Antibody Fv variants against a DUF6950 domain-containing protein

The antibody covers a patch of strands and loops on a DUF6950 domain-containing protein, where aromatic and aliphatic side chains lie among charged ones. All structures and binding outcomes here are computed, and none has been tested by experiment.

Target sequence: MSGRFHPAVERARARWRSEPFAWGAADCIISVCDYLLDRTGIDPAAPWRGSYCTPEGAEAICLRHGAALGLMRHGMARAGFVPGEPVPGAAVVVDMFGHEITGIFLGGRQTMLRLEGRGLVDWPAPVLEAWPCA

Starting Fv: VH: QVQLVQSGAEVKKPGASVKVSCKGSGYSIDRYATHWVRQAPGQRLEWIGEIIPINNSTRYNQKFKGRVTLTVDISASTAYMELSSLRSEDTAVYYCARQMETETGLDIWGQGTLVTVSS VL: DVVMTQSPLSLPVTPGEPASISCRSSQSLLYNRGYNYFNWYLQKPGQSPQLLIYGASNRFSGVPDRFSGSGSGTDFTLKISRVEAEDVGVYYCMQNFQGTGTFGQGTKVEIK

Structure prediction before any mutation:
């Protein structure tokens, strides 16, 4: 029995495993922001939470900031989260075959992601940016 | 043994369609991006598109958008590229290739499928 | 549209001598924290392409250490420290930045 995660990571894992993906309510960005809200009391998605419910709406909000990384940078900076090293429990944006996806870093080069259709996956994607939630 | 084995050569008339298969073995095809690349005689390699089954996504070179469809049959471990409204300039060798799990490179390539379009 | 431009397009070599191939991208391939969406391939006569270098500078498994890649952003170089007869073929650079793909024109390396 190795590696203990913050309880909020385990709660997020349980939710991502059991509850379906939904654009605007339980997509990769909102799900990581739900984790941060649970863990810290601060919602980085507050500026856009509830503003879309379709994949087209998600794309539109991301494009206003360039891409998913730009949207996350905007929300995280506004909420006072500082970028840093990817430690276990950090919120991250990763590159999955050229797609920017938000997730929770697990350590050992693994990130938990919430994907449409597949749900919870642990994936060894390159980290583009990390917020250690300190 | 990780490999990609493609279907055999095809001869088609202009206006027809072709569907090239690419069977992956030794790995889980659903977890990798599969790319399609072609090479006309004496020409450079030309990227056609990619399919990422685990992410439910496809991306196409705009030159081919509207004429190309990429699919994967996960249970058969086989990727497919279908090109419609064939023209003589579509005569080429068509390759499938797997992208590395965490990096940019295409590490495993199929043997190629010659598609000849002639009247 | 990202344009990839190789130089030279033809490179006659003598075995045992060094060789160098340049590739320029019309836009930066360097994304966040030093990650380059750039690769080198070799297509030997009658064969499928094979990966040599990924991420601009990382030698793929099984590729001899005489091959090295360098550069970042828009300018990239492939070097062969001592060319061998088996190194003949066409070398291609490739970008796969942000869900697109483009190959360079190719550099034909042949024994003179």

Binder residues are marked HC (heavy chain) or LC (light chain), and numbering is sequential along each chain, not by an antibody scheme. At the start, the HC loops cover target Phe97, His99, Arg118, Trp123 and Pro124, while CDR-L1 meets target Leu69, Asp95, Glu100 and Leu128. Each variant is made from, and compared with, the parent sequence, meaning the best design so far.

Relative to the parent sequence, a variant with HC Y32F, HC I54D, HC N55T and LC Y31H is predicted to bind far worse. In the parent, HC Ile54 rests against target Arg118 and Trp123, HC Asn55 hydrogen-bonds to target His99, and LC Tyr31 to target Glu100. HC Tyr32 only grazes target Phe97. Putting a charge in place of the isoleucine may be costly, but the variant cannot be placed reliably and no edit can be singled out.

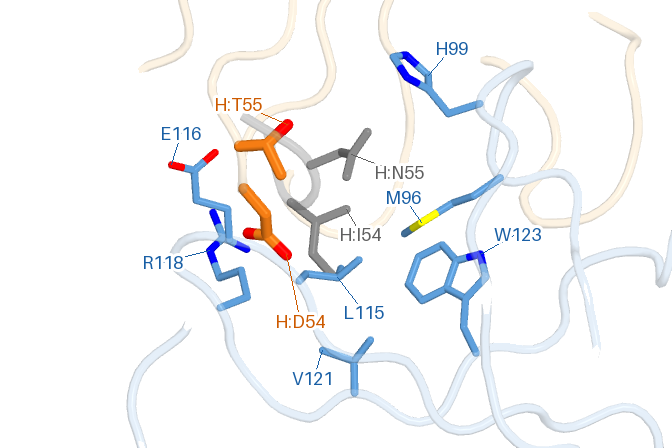
HC I54D and N55T are laid onto the parent pose near target His99, Arg118 and Trp123, with old side chains gray, new ones orange and target residues blue. Throughout, dashed lines are the polar contacts of just the one model drawn; the text follows the consensus of the predictions, so the two can differ.

What HC R31D, HC Y32P, HC T102P and LC N32S do together is sharply reduce predicted binding. The parent sets HC Arg31 against target Trp123 and HC Thr102 against target Pro124, while LC Asn32 hydrogen-bonds to the backbone of target Leu128. The prolines could distort their loops, and the charge reversal could also hurt, but there is no dependable model of the complex to show either.

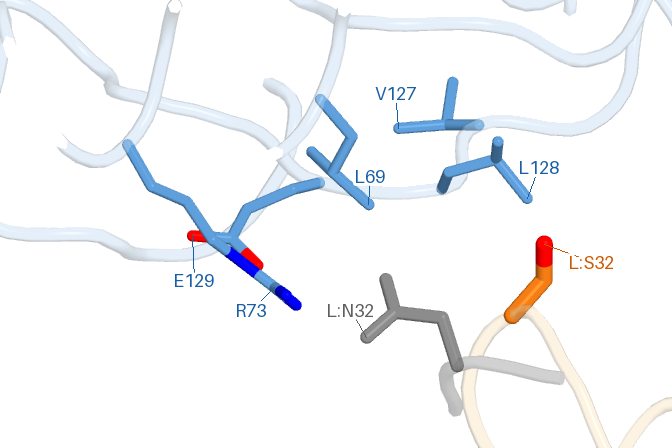
LC N32S is overlaid on the parent pose beside target Leu69 and Leu128.

The predicted outcome of HC I54F is a greatly destabilized complex. The isoleucine in CDR-H2 fits against target Arg118 and Trp123, whereas the phenylalanine variant finds no convincing placement. Both side chains are hydrophobic, so the likely problem is the bulk and flat shape of the ring.

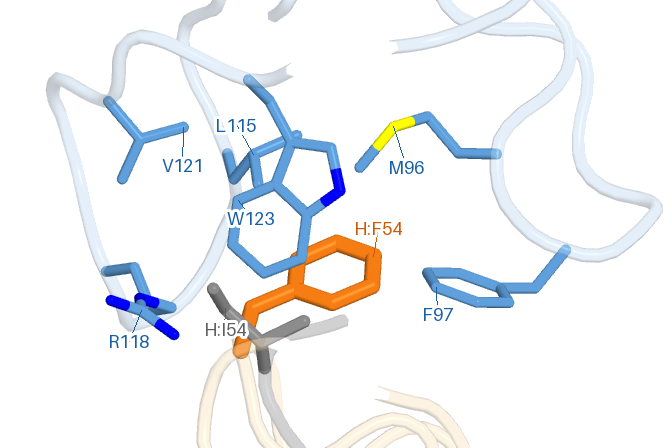
HC I54F is shown among target Met96, Arg118 and Trp123.

Compared with the parent sequence, LC R33M is expected to bind about the same. This CDR-L1 arginine only skims target Gly84, Val127, Leu128 and Ala130, and methionine likewise brushes Val127 and Leu128. Little is lost or gained, and the edit is not kept.

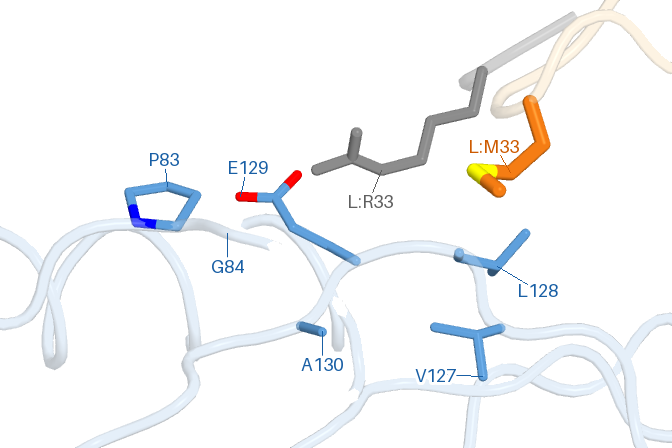
LC R33M appears beside target Gly84, Val127, Leu128 and Ala130.

What LC N32L does is boost predicted binding. Asparagine lies against target Leu128 and hydrogen-bonds to its backbone. Leucine gives up that bond but nestles against both target Leu69 and Leu128, suggesting that the added nonpolar contact more than repays the loss. This variant becomes the parent sequence.

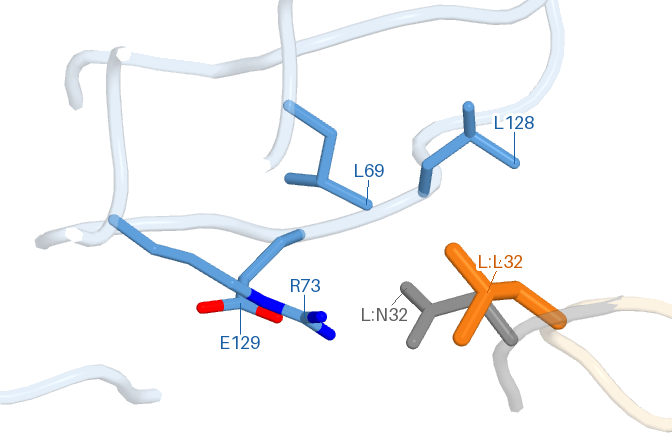
LC N32L is shown with target Leu69, Arg73 and Leu128.

The computed outcome of HC R31Y, HC R59L, LC R33E and LC Y37M is a much less stable complex. In the new parent, target Asp95 forms a salt bridge with LC Arg33 and a hydrogen bond with LC Tyr37. HC Arg59 hydrogen-bonds to target His99, and HC Arg31 lies on target Trp123. Removing polar partners and bringing a glutamate near Asp95 are plausible costs, though the variant's pose is too uncertain to confirm them.

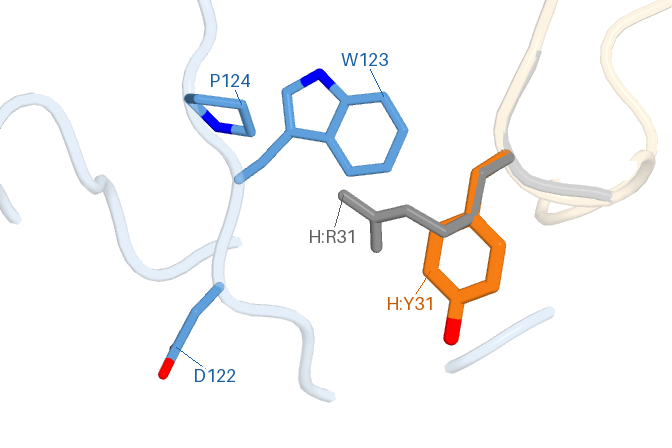
HC R31Y is laid onto the parent pose by target Asp122, Trp123 and Pro124.

Relative to the parent sequence, HC Y32F, HC N55D, LC Y31S and LC Y37L together are predicted to bind far worse. The LC edits remove the tyrosines that hydrogen-bond to target Glu100 and Asp95. HC Asn55, now loosely touching target His99, Ile101 and Leu115, gains a charge in largely nonpolar surroundings, while HC Tyr32 has little contact to lose. No trustworthy pose emerges, so the cause stays open.

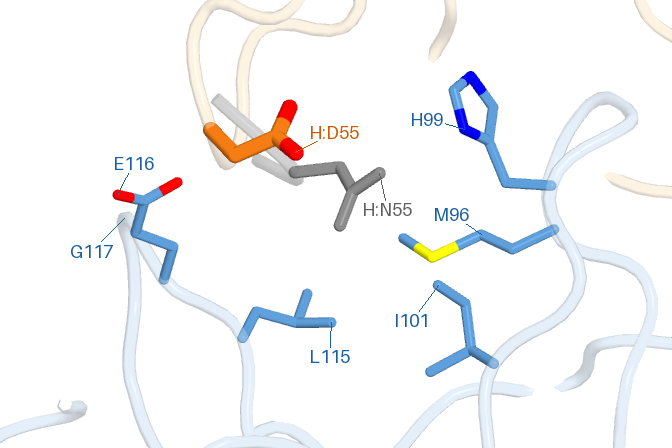
HC N55D is overlaid on the parent pose near target His99, Ile101 and Leu115.

The effect of HC D30Q, A33M, N56H and M100V is to cut predicted binding severely. Glutamine cannot keep the salt bridge from HC Asp30 to target Arg118, and methionine may crowd the spot where HC Ala33 meets target Phe97. HC Asn56 and HC Met100 only graze target Glu116 and Phe97, respectively. The variant has no reliable bound structure for comparison.

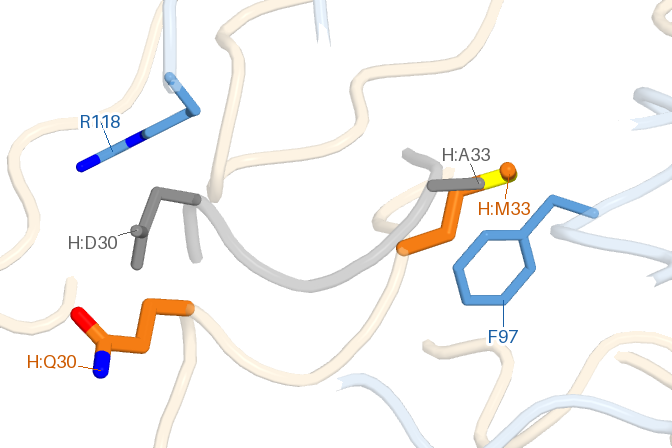
HC A33M and D30Q are shown with target Phe97 and Arg118.

For HC N56H alone, the modelled outcome is a strongly destabilized complex. This edit could thus account for the preceding result, although that does not clear its companions. The asparagine's faint contact with target Glu116 does not explain so large a loss, and the histidine variant cannot be positioned with confidence.

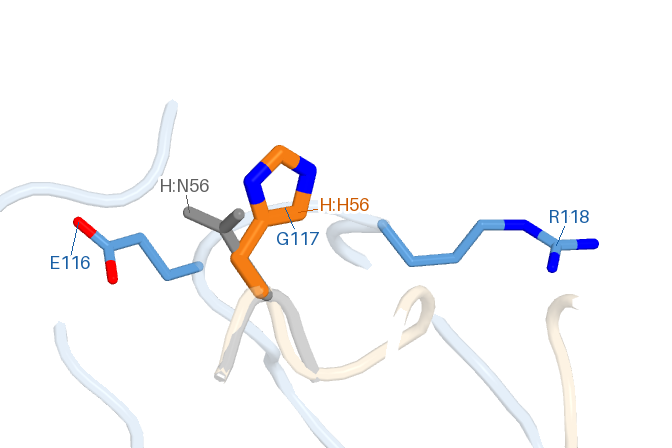
HC N56H appears next to target Glu116, Gly117 and Arg118.

Against the parent sequence, HC N55L is predicted to bind far better. Where asparagine only brushes the surface, leucine sits against target Met96, His99 and Leu115, apparently filling a mostly hydrophobic patch. The rest of CDR-H2 also engages more closely: the HC Pro53 backbone hydrogen-bonds to target Arg118, HC Ile54 reaches target Met96, and HC Asn56 bonds to the backbone of target Glu116. HC Glu101 loses its packing against target Pro124. The edit is carried forward.

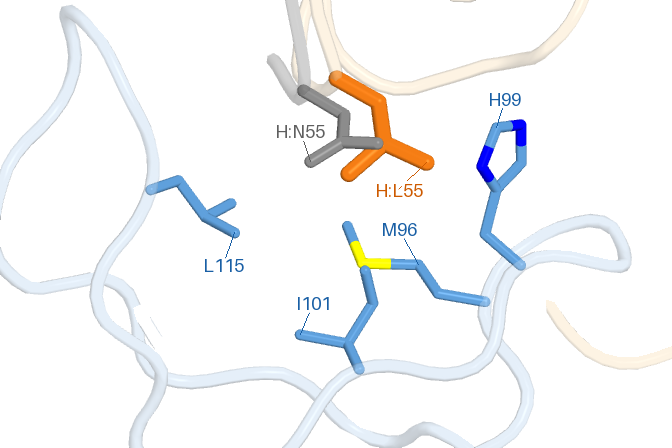
HC N55L is shown among target Met96, His99, Ile101 and Leu115.

What HC R31S, HC I52V, LC Y31D and LC R33K do is greatly reduce expected binding. The smaller HC residues still meet target Trp123 and Phe97. LC Asp31, however, loses the tyrosine's hydrogen bond to target Glu100, and LC Lys33 trades the salt bridge with target Asp95 for a bond to the Leu128 backbone. The bond from HC Asn56 to target Glu116 also goes. An aspartate near the target's acidic side chains may be repelled, but its effect is not isolated.

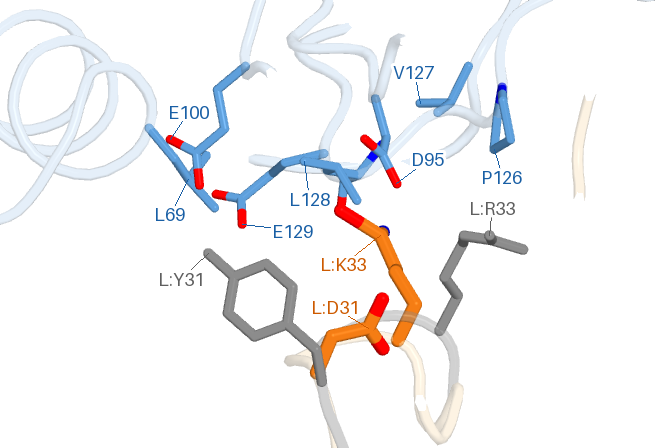
LC R33K and Y31D appear with target Asp95, Glu100 and Leu128.

The predicted outcome of HC Y32S, HC E101S, LC L32S and LC R33Y is a more stable complex. LC Tyr33 replaces the salt bridge to target Asp95 with a hydrogen bond and lies against Asp95, Pro126 and Leu128. LC Ser32 gives up the leucine's packing, and both HC positions remain marginal contacts. HC Arg59 and HC Thr102 gain hydrogen bonds to the target backbone at Phe97 and Asp95, respectively. Tyrosine plausibly suits this mixed polar and nonpolar surface, but the gain belongs to the set, and all four edits enter the parent sequence.

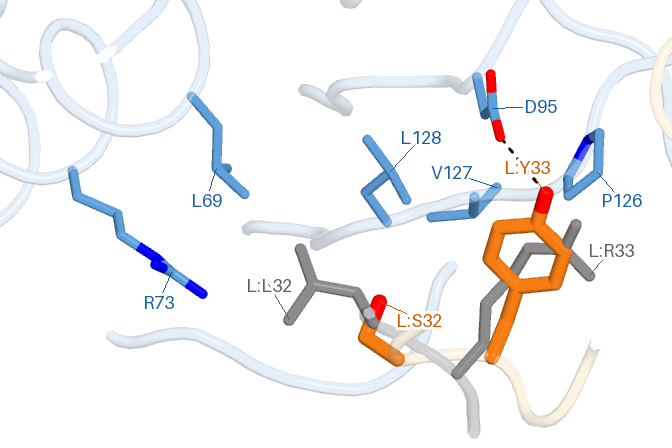
LC R33Y and L32S are shown with target Leu69, Asp95, Pro126 and Leu128.

Relative to this parent sequence, a variant with HC R31D, HC S57T, HC T102P and LC Y31N is expected to bind far worse. HC Pro102 stays in contact but, lacking a hydroxyl and an amide hydrogen, loses the threonine's bonds to the target backbone at Asp95 and Phe97. HC Asp31 scarcely reaches target Trp123, HC Thr57 loses the hydrogen bond to target His99, and LC Asn31 loses that to target Glu100. Several of these losses may add up.

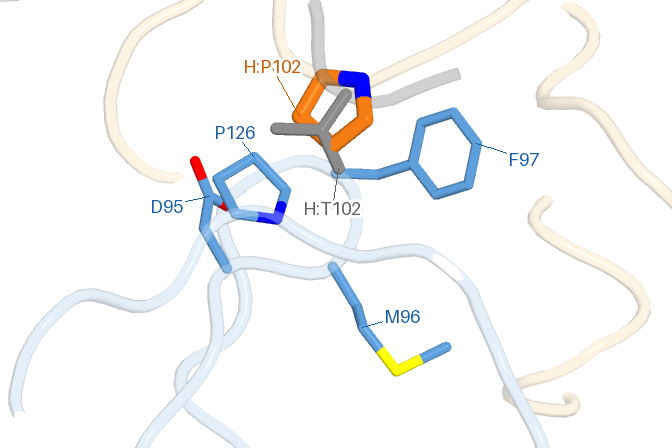
HC T102P appears beside target Asp95, Met96, Phe97 and Pro126.

What HC I54Q does is lower predicted binding by a wide margin. Glutamine still meets target Arg118 and Trp123 and adds Met96, but HC Asn56 and HC Arg59 lose their bonds to the target backbone at Glu116 and Phe97. Taken with the phenylalanine result, this suggests that a compact, branched, nonpolar side chain helps seat the whole loop.

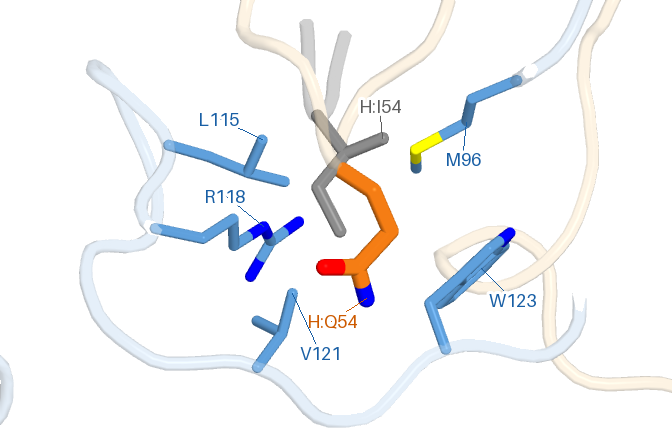
HC I54Q is shown among target Met96, Arg118 and Trp123.

The computed outcome of LC Y31N alone is a complex of about unchanged stability. Tyrosine lies against target Asp95 and Leu128 and hydrogen-bonds to Glu100, whereas asparagine merely grazes Asp95. The salt bridge from HC Glu103 to target Arg109 and the bond from HC Arg59 to target Phe97 also disappear, so the contacts do not explain the tolerance. The earlier loss with this edit therefore probably involves its HC companions. The parent sequence keeps the tyrosine.

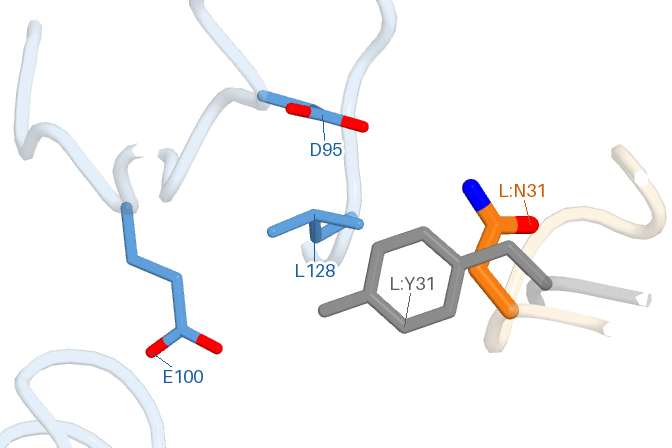
LC Y31N appears with target Asp95, Glu100 and Leu128.

The best design overall differs from the start by HC Y32S, N55L and E101S and LC N32S and R33Y. It is predicted to bind far better than the start, with a confidently modelled interface.

Final Fv: VH: QVQLVQSGAEVKKPGASVKVSCKGSGYSIDRSATHWVRQAPGQRLEWIGEIIPILNSTRYNQKFKGRVTLTVDISASTAYMELSSLRSEDTAVYYCARQMSTETGLDIWGQGTLVTVSS VL: DVVMTQSPLSLPVTPGEPASISCRSSQSLLYSYGYNYFNWYLQKPGQSPQLLIYGASNRFSGVPDRFSGSGSGTDFTLKISRVEAEDVGVYYCMQNFQGTGTFGQGTKVEIK

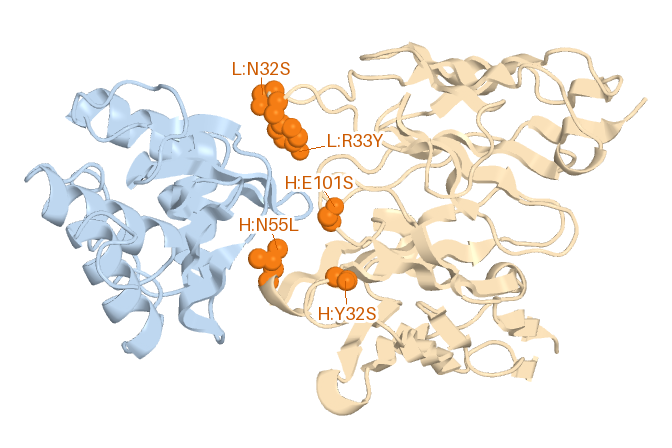
The final complex is shown with the target pale blue, the binder pale orange and the side chains that differ from the start as orange spheres.

The predictions favor, most clearly, aliphatic side chains in CDR-H2: HC Ile54 against target Arg118 and Trp123, and HC Leu55 against target Met96, His99 and Leu115, with HC Asn56 kept beside them. The favored design also surrounds target Phe97 with HC Ala33, Ile52 and Gln99, pairs HC Asp30 with target Arg118, and hydrogen-bonds through HC Ser57, Arg59 and Thr102, though none of these is tested singly. In CDR-L1, it offers target Asp95 hydrogen bonds from LC Tyr33 and Tyr37. LC position 31 accepts tyrosine or asparagine, and LC position 32 prefers leucine to asparagine but can be serine in the final combination.

The predictions argue against phenylalanine or glutamine at HC position 54 and histidine at HC position 56. On the weaker evidence of combined edits, they also discourage proline at HC position 102, loss of LC Tyr37, and new acidic residues facing either the target's hydrophobic patch or its Asp95 and Glu100.